# Tuning a minibinder against a Vagococcus phosphatase domain

The target is a tyrosine-specific protein phosphatase domain-containing protein from Vagococcus: MKTLVNFRDIGGIKTQDGKEVVTGKLFRSGEIVNLSEEDKKEFTETYGIKTIIDFRGEQEVVERPDDTLPGVSYLNIDIMRDSKGNTSSFDDLVEVTQSSKEQMEKIYYDIVTTESGRHGYKEFLETIVKDDEPVIFHCFAGKDRTGIGAALILGLLGVSEEEIKRDYLKTNEQRREANAQIVTELKAKGMTEEQLSEILVMMTVDLSYLEVARKAIAENYGSLEEYVYNGLGVEPSVVTTLRQLYLK

The starting design is a 64-residue minibinder with three helices: MKTKEEKLKRIKKLMREFSKNIPKDKTLLDMLDELDDYLFEKFPDYSKDFRNNVFFNFIFDIEV

Predicted structure:
């Protein structure tokens, strides 16, 4: 994929019990906007993707609708509808009162604890077990809402924490050049080194954010499986089917 | 009469209009260039710090 940013297959990862996540079935990316004709063909023919799950909010979708692709179903699941960090504070237009790292950490806490996050990830898990046709899930950059979605799937499939972290951090490598270009342009527009540092924090992922989500799950529910069963309200049969479809 | 709250309301409205009207084929860098021009047109006497904070919030709303 040349125009689909942060695109990858989350399969091919070994589980702790010696199985492997299937390839060619579960994909993640950034927003699916303005794909080249070559990438649209690769999406539908080479990868055979049948369902798009879009984690973006209503305003994001209205302003930048995903491309329409033949034979591909589309589902919008607004993960951050109830997140307090999703609301930009215009008080911050005068002075930045929180570091970007603190803001990102709060967002990860909200994503896994709010009703929109929990209901949204329930719907996500229920959707990907309806059949074994290839699915892609995304948000804007494919890093935070999508990263937690990938971590949930991989955790339920029995992938180690180390391997989940490795997949999560691939976003930083895949976005490195694009982020550097943005920083260069903003510097040329007169932003200070301090401001550029804070912006770069927003454009990258950090293990401390994922750890905030993991701790919130552990503290509120006890374990990942308890979070899925009791926090999300997912039936045990959904998790059983997930493992049947996506492990080999 | 220009309270801080009234300035913030106007800015929120204008940024919403900007985001709504920007063509979907723009990259983030292209959007930032257009935003720069938009802010200069609408707020020519606003400080560089103000402009940079508007950029910060715009990037946050997009990236997060």
């Amino acid at each position: 994929m040349k125009t689909l940013v942060n695109f990858r297959d989350i399969g091919g990862i070994k589980t702790q019990d010696g199985k492997e996540v299937v390839t060619g079935k579960l994909f993640r990316s950034g927003e699916i906007v303005n794909l080249s004709e070559e990438d649209k063909k690769e999406f539908t023919e080479t990868y055979g993707i049948k369902t798009i799950i879009d984690f973006r909010g209503e305003q994001e979708v209205v302003e930048r609708p995903d491309d329409t692709l033949p034979g591909v179903s589309y589902l919008n699941i607004d993960i951050m509808r109830d997140s307090k960090g999703n609301t930009s504070s215009f008080d911050d237009l005068v002075e930045v009162t929180q570091s970007s790292k603190e803001q990102m950490e709060k967002i990860y806490y909200d994503i896994v604890t709010t009703e929109s996050g929990r209901h949204g990830y329930k719907e996500f898990l229920e959707t990907i077990v309806k059949d074994d046709e290839p699915v892609i899930f995304h948000c804007f950059a494919g890093k935070d809402r999508t990263g937690i979605g990938a971590a949930l799937i991989l955790g339920l499939l029995g992938v180690s924490e180390e391997e989940i972290k490795r997949d999560y951090l691939k976003t930083n490598e895949q976005r490195r050049e694009a982020n550097a270009q943005i920083v260069t342009e903003l510097k040329a527009k007169g932003m200070t080194e301090e401001q550029l540092s804070e912006i770069l924090v927003m454009m990258t992922v950090d293990l401390s954010y994922l750890e905030v989500a993991r701790k919130a799950i552990a503290e509120n529910y006890g374990s990942l499986e308890e979070y899925v069963y009791n926090g999300l309200g997912v039936e045990p049969s959904v998790v059983t089917t997930l493992r049947q479809l996506y492990l080999k | 009469m220009k309270t801080k709250e009234e300035k913030l309301k106007r800015i929120k409205k204008l940024m919403r209009e900007f985001s709504k009207n920007i063509p979907k084929d723009k990259t983030l860098l292209d959007m930032l260039d257009e935003l720069d021009d938009y802010l200069f047109e609408k707020f020519p006497d606003y400080s560089k710090d103000f402009r940079n904070n508007v950029f910060f919030n715009f990037i946050f709303d997009i990236e997060v």

Binder helices 1 and 3 meet a hydrophobic target patch formed by F90, L93 and V94. Helix 2 lies against target I182, E185 and K189, and the loop before it reaches target N34 and R64. Helix 3 runs on past target I199 and M202 toward F140 and R145.

All structures and binding outcomes here are computational estimates, and none has been measured. Each round mutates the current lead, which is replaced only when a variant is predicted to be better.

## Around target L93

In round 1, the binder bearing R51->F/N53->F is predicted to underperform the starting design. In helix 3, R51 hydrogen-bonds to the backbone of target K189, and N53 to that of L93 and V94. Phenylalanine side chains cannot make these bonds, which may matter, but the variant has no reliable pose and neither mutation is tested alone.

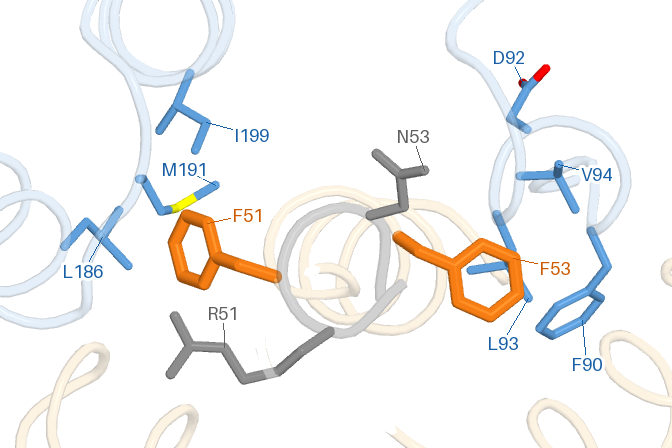
R51->F/N53->F overlaid on the earlier pose near target L93, V94 and M191, with old side chains gray, new ones orange and target residues blue. Only one of the repeated predictions is pictured each time, with dashes for its possible hydrogen bonds; only those that persist from model to model count as bonds in the text.

In round 2, predicted binding under I11->H is impaired. I11, in helix 1, rests against target F90 and L93. The model cannot place the variant with confidence, but a polar ring plausibly suits this oily patch less well.

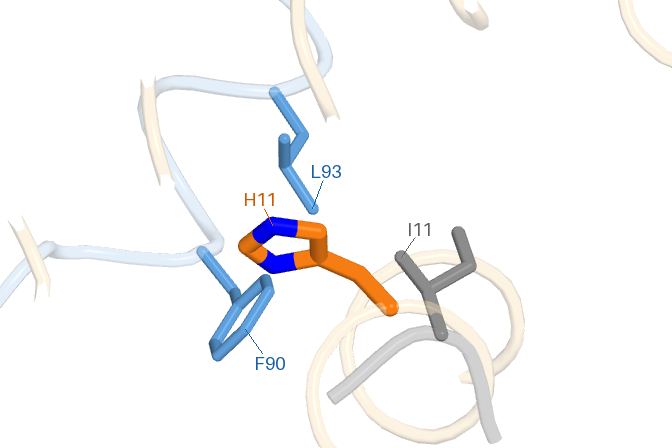
I11->H overlaid on the earlier pose, with target F90 and L93.

## The loop and helix 2

In round 3, the K26->L form is predicted to perform better than the starting design and becomes the current lead. Loop residue K26 only grazes target R64, whereas L26 hydrogen-bonds to it through its backbone. Binder D25 gains contact with target N34 as K24 loses its bond there. Removing a positive charge near an arginine may help the loop settle.

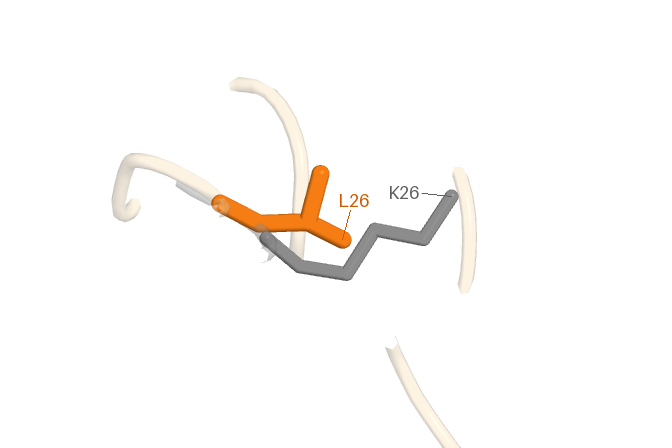
K26->L, with no target residue close enough to be drawn.

In round 4, the D33->Q variant shows poorer predicted recognition of the target. D33, in helix 2, forms a salt bridge with target K189 but also sits near the like-charged E185. Glutamine removes both the attraction and the repulsion. Without a trustworthy pose, the result does not show that the charge itself is needed.

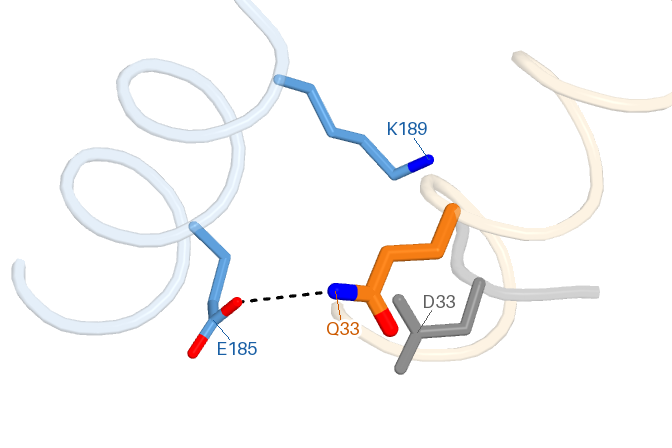
D33->Q with target E185 and K189.

In round 5, with L29->F in place, predicted binding falls. L29, in helix 2, nestles against target Q181, I182 and E185. The variant's placement is uncertain, though a rigid ring may be awkward where leucine fits.

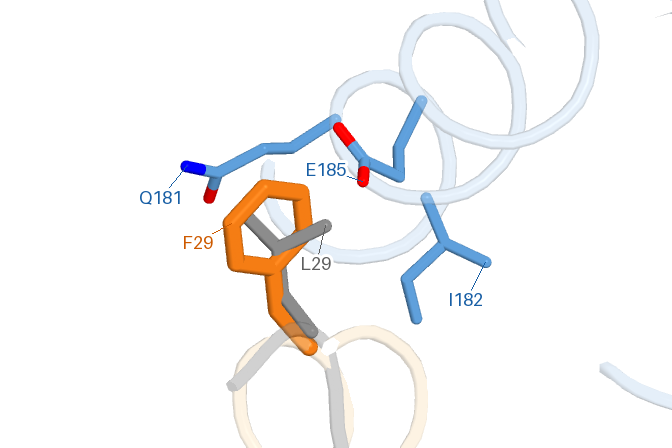
L29->F with target Q181, I182 and E185.

In round 6, introducing L32->Q compromises predicted affinity. L32, on the same helix, touches target L186. No dependable pose emerges, but a polar amide is probably a poor partner for that leucine.

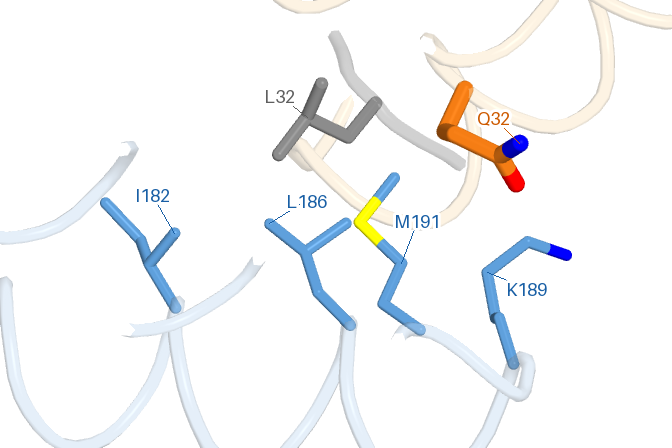
L32->Q with target I182, L186, K189 and M191.

In round 7, the binder bearing D25->Q is expected to underperform the current lead. D25 lies against target N34. Glutamine is neutral and one carbon longer, and the extra length may not suit the loop, although the pose is too uncertain to tell.

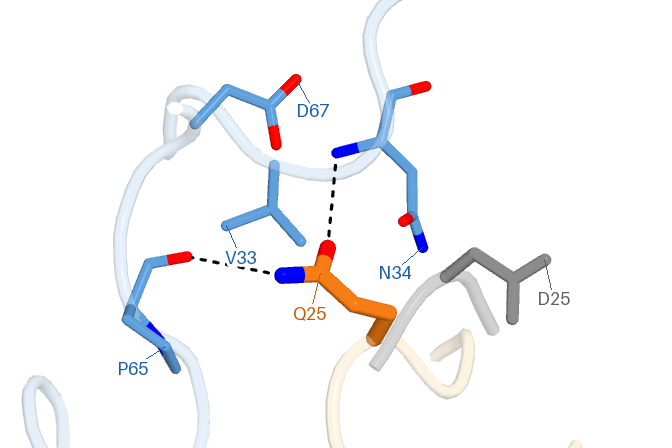
D25->Q with target V33, N34, P65 and D67.

In round 8, computed binding under K24->H/L32->Q is impaired. In the lead, the backbone of K24 bonds to target R64 and L32 touches L186, but the variant has no convincing pose. Since L32->Q is unfavorable alone, this says little about histidine at 24.

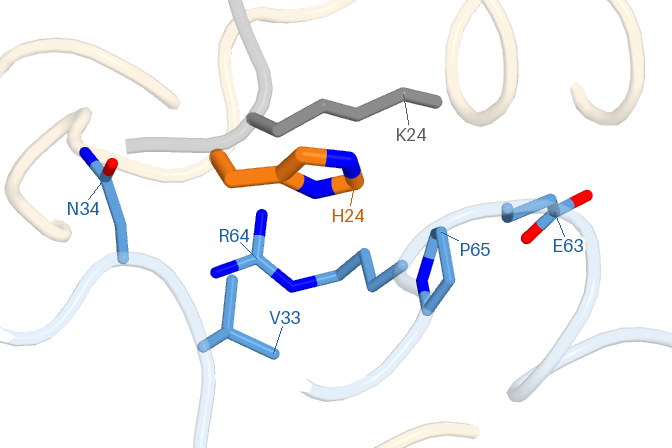
K24->H overlaid on the earlier pose, with target N34, E63, R64 and P65.

In round 9, the D25->N form is predicted to perform better than the current lead and replaces it. Simple contact with target N34 becomes a hydrogen bond from the backbone of N25. Binder L32 also reaches target I182, while K24 loses its bond to R64 and K12 its salt bridge to D91. Asparagine and glutamine both remove the charge, so keeping aspartate's length appears to matter.

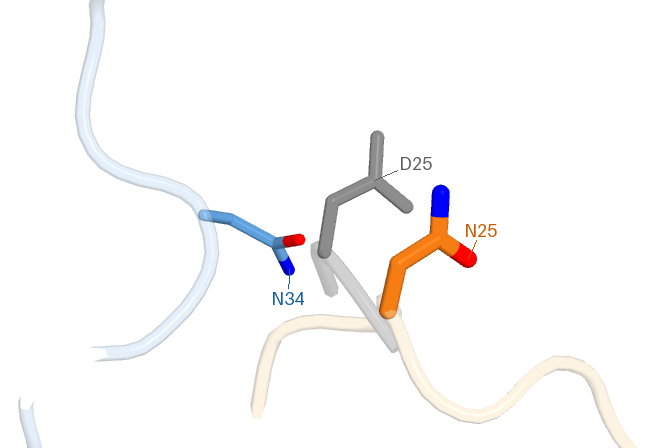
D25->N with target N34.

## Nonpolar side chains along the helices

In round 10, the F56->Y variant leaves predicted recognition intact, and the lead is unchanged. F56, in helix 3, contacts target L93, V96, E198, I199 and M202. Tyrosine keeps all but L93 and hydrogen-bonds to S100 and Q103, while binder F55 loses target L186. The polar gains may simply offset the lost packing.

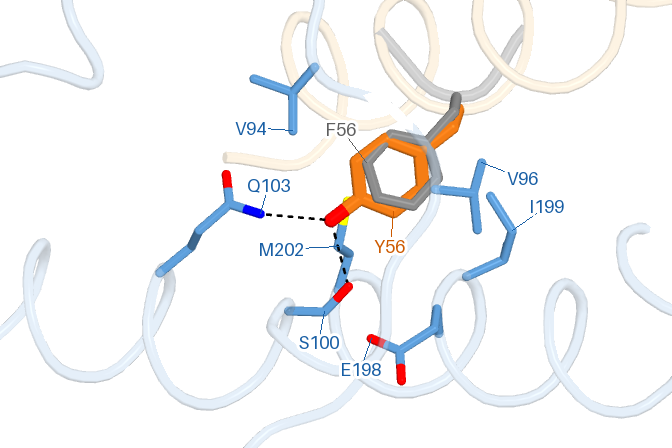
F56->Y with target V96, S100, Q103, I199 and M202.

In round 11, with L29->F now placed in the newer lead, predicted binding falls sharply. L29 touches target I182 and E185, whereas F29 touches Q181 and E185. Trading a hydrophobic partner for a polar one suggests a poor fit for the ring, consistent with round 5.

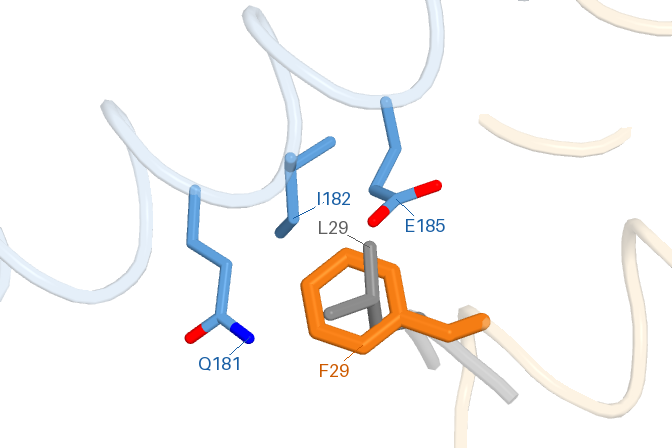
L29->F with target Q181, I182 and E185.

In round 12, introducing L8->R severely compromises predicted affinity. L8, in helix 1, sits against target F90 and V94. Arginine leaves both for D91, hydrogen-bonding to its backbone, and binder K4 gains a salt bridge to target E95. These polar contacts apparently cannot replace the hydrophobic ones.

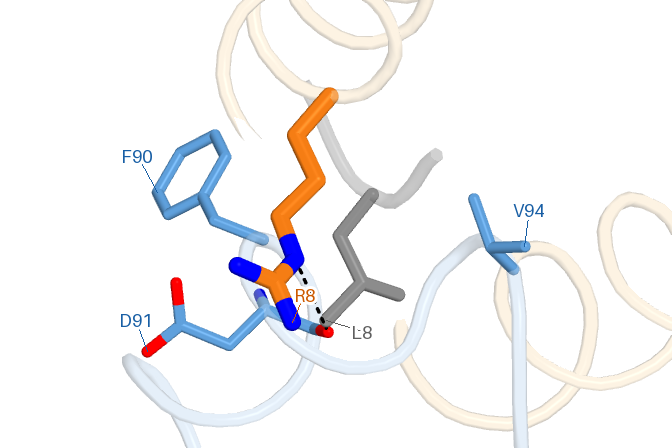
L8->R with target F90, D91 and V94.

In round 13, the binder bearing L8->I is predicted to underperform the current lead. Isoleucine also exchanges target F90 and V94 for D91, although binder I11 and M15 gain contact with F90. It is as hydrophobic as leucine but branches nearer the backbone, so shape seems to count as well.

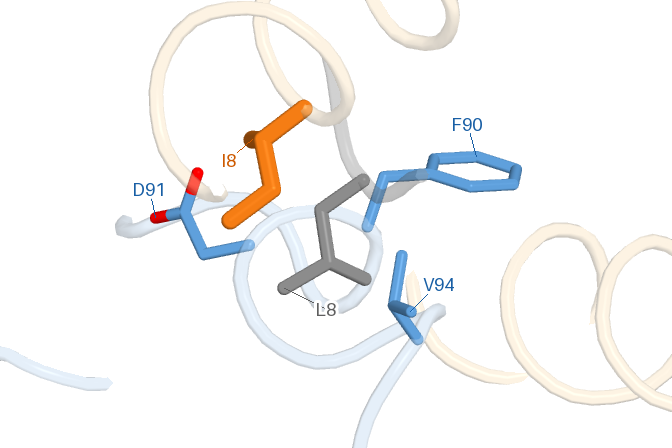
L8->I with target F90, D91 and V94.

## Helix 3 and its neighbors

In round 14, predicted binding under I62->R/E63->M is greatly improved, and this variant becomes the current lead. Near the end of helix 3, I62 touches target F140. R62 keeps that contact, reaches target E60, forms a salt bridge with target E63 and bonds to R145 through its backbone.

Binder E63 gives up a salt bridge with target R175. Its replacement, M63, retains F140 and M203, adds M202 and bonds to K143 through its backbone. Arginine plausibly suits the acidic neighbors and methionine the nonpolar ones. However, the pose shifts, with binder K4 pairing with target D91 and L32 leaving I182 and L186, and neither mutation can be credited alone.

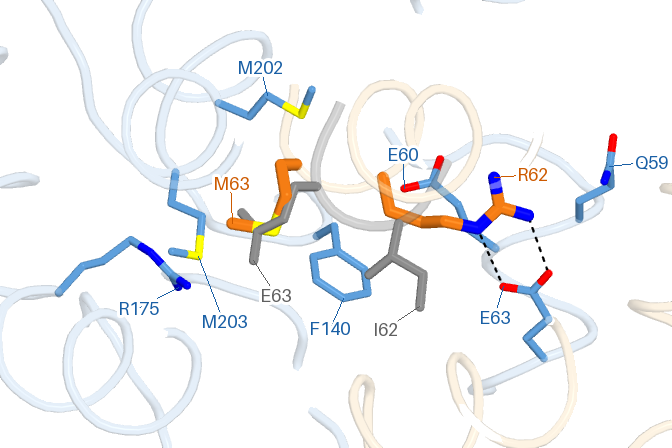
I62->R/E63->M with target E60, E63, F140, R175, M202 and M203.

In round 15, the F50->Y form is predicted to perform worse than the current lead. F50, in helix 3, lies against target F90, L93 and V94, but tyrosine keeps only V94. Its hydroxyl finds no hydrogen-bond partner on the target and may push the ring off the patch.

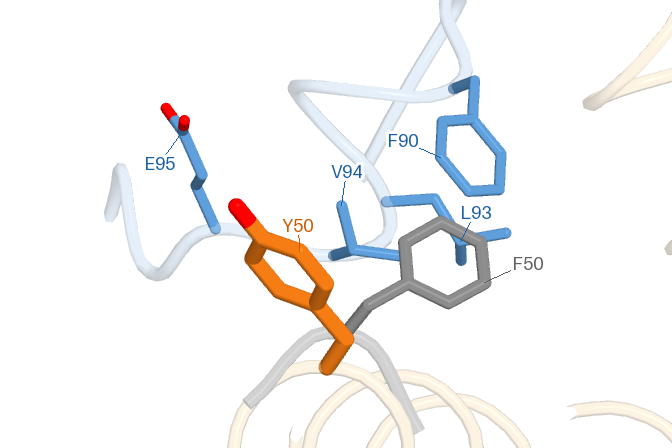
F50->Y with target F90, L93, V94 and E95.

In round 16, predicted recognition in the D33->A variant is intact, and the lead stays as it is. Alanine loses the salt bridge with target K189 and makes no lasting contact. The bridge thus looks dispensable in this lead, and the setback in round 4 may reflect glutamine itself or the earlier design.

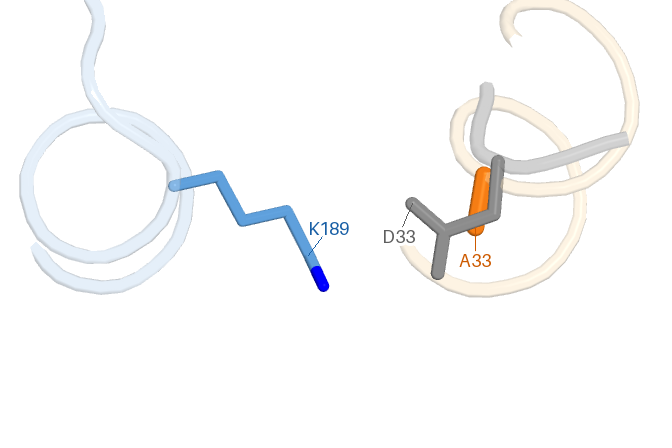
D33->A with target K189.

In round 17, with K48->N/N52->Y in place, predicted binding falls. Both positions are in helix 3, and 48 has no stable target contact before or after. N52 only brushes target Q195, whereas Y52 lies against M191, Q195 and I199. Meanwhile, binder K4 and K7 lose target F90. The local gain may come at helix 1's expense, but the two mutations are not separated.

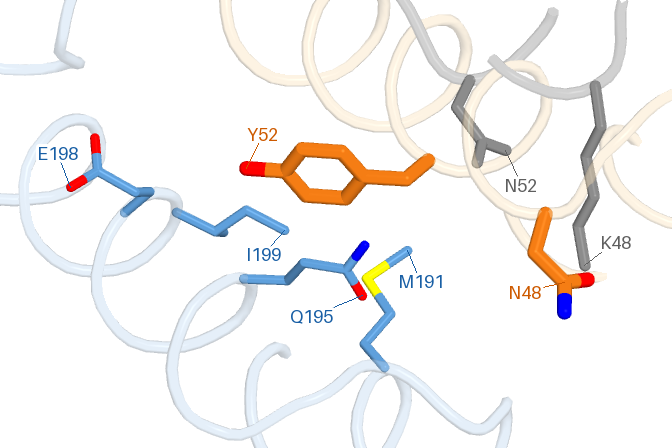
K48->N/N52->Y with target M191, Q195, E198 and I199.

## The whole interface

The best design is the round 14 lead, carrying D25->N/K26->L/I62->R/E63->M. It has a confidently modelled interface and is predicted to bind far better than the start.

Its sequence is: MKTKEEKLKRIKKLMREFSKNIPKNLTLLDMLDELDDYLFEKFPDYSKDFRNNVFFNFIFDRMV

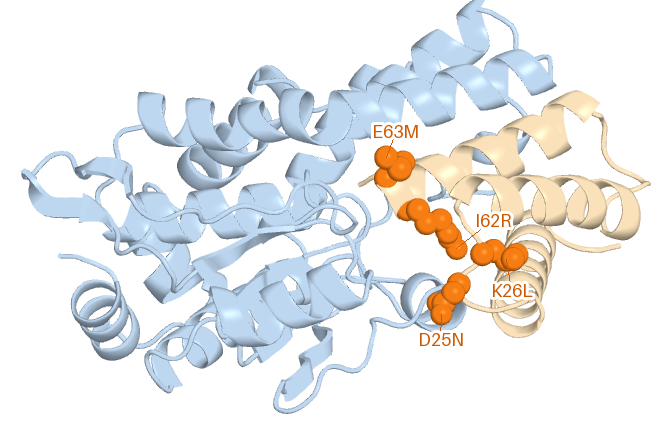
The final complex, with the target pale blue, the binder pale orange and side chains that differ from the start as orange spheres.

The predictions favor well-fitted nonpolar side chains around target F90, L93 and V94: leucine at binder position 8, isoleucine at 11 and phenylalanine at 50. At the end of helix 3, they favor arginine at 62, facing target E60 and E63, together with methionine at 63 against F140, M202 and M203. Binder I59, F60 and V64 add hydrophobic contacts nearby but are not varied.

In the loop, the predictions favor a short neutral amide at 25 and leucine at 26, with their backbones bonding to target N34 and R64. In helix 2, they prefer leucine at 29 and, in the earlier pose, at 32. Position 33 tolerates alanine, and 56 accepts either phenylalanine or tyrosine.

The changes to avoid, by these predictions, are polar groups on the F90 patch, altered branching at 8, phenylalanine at 29, glutamine at 25 and the paired replacement of R51 and N53 with phenylalanine. New contacts are worth weighing against those they displace, since several variants gain some without any rise in predicted affinity.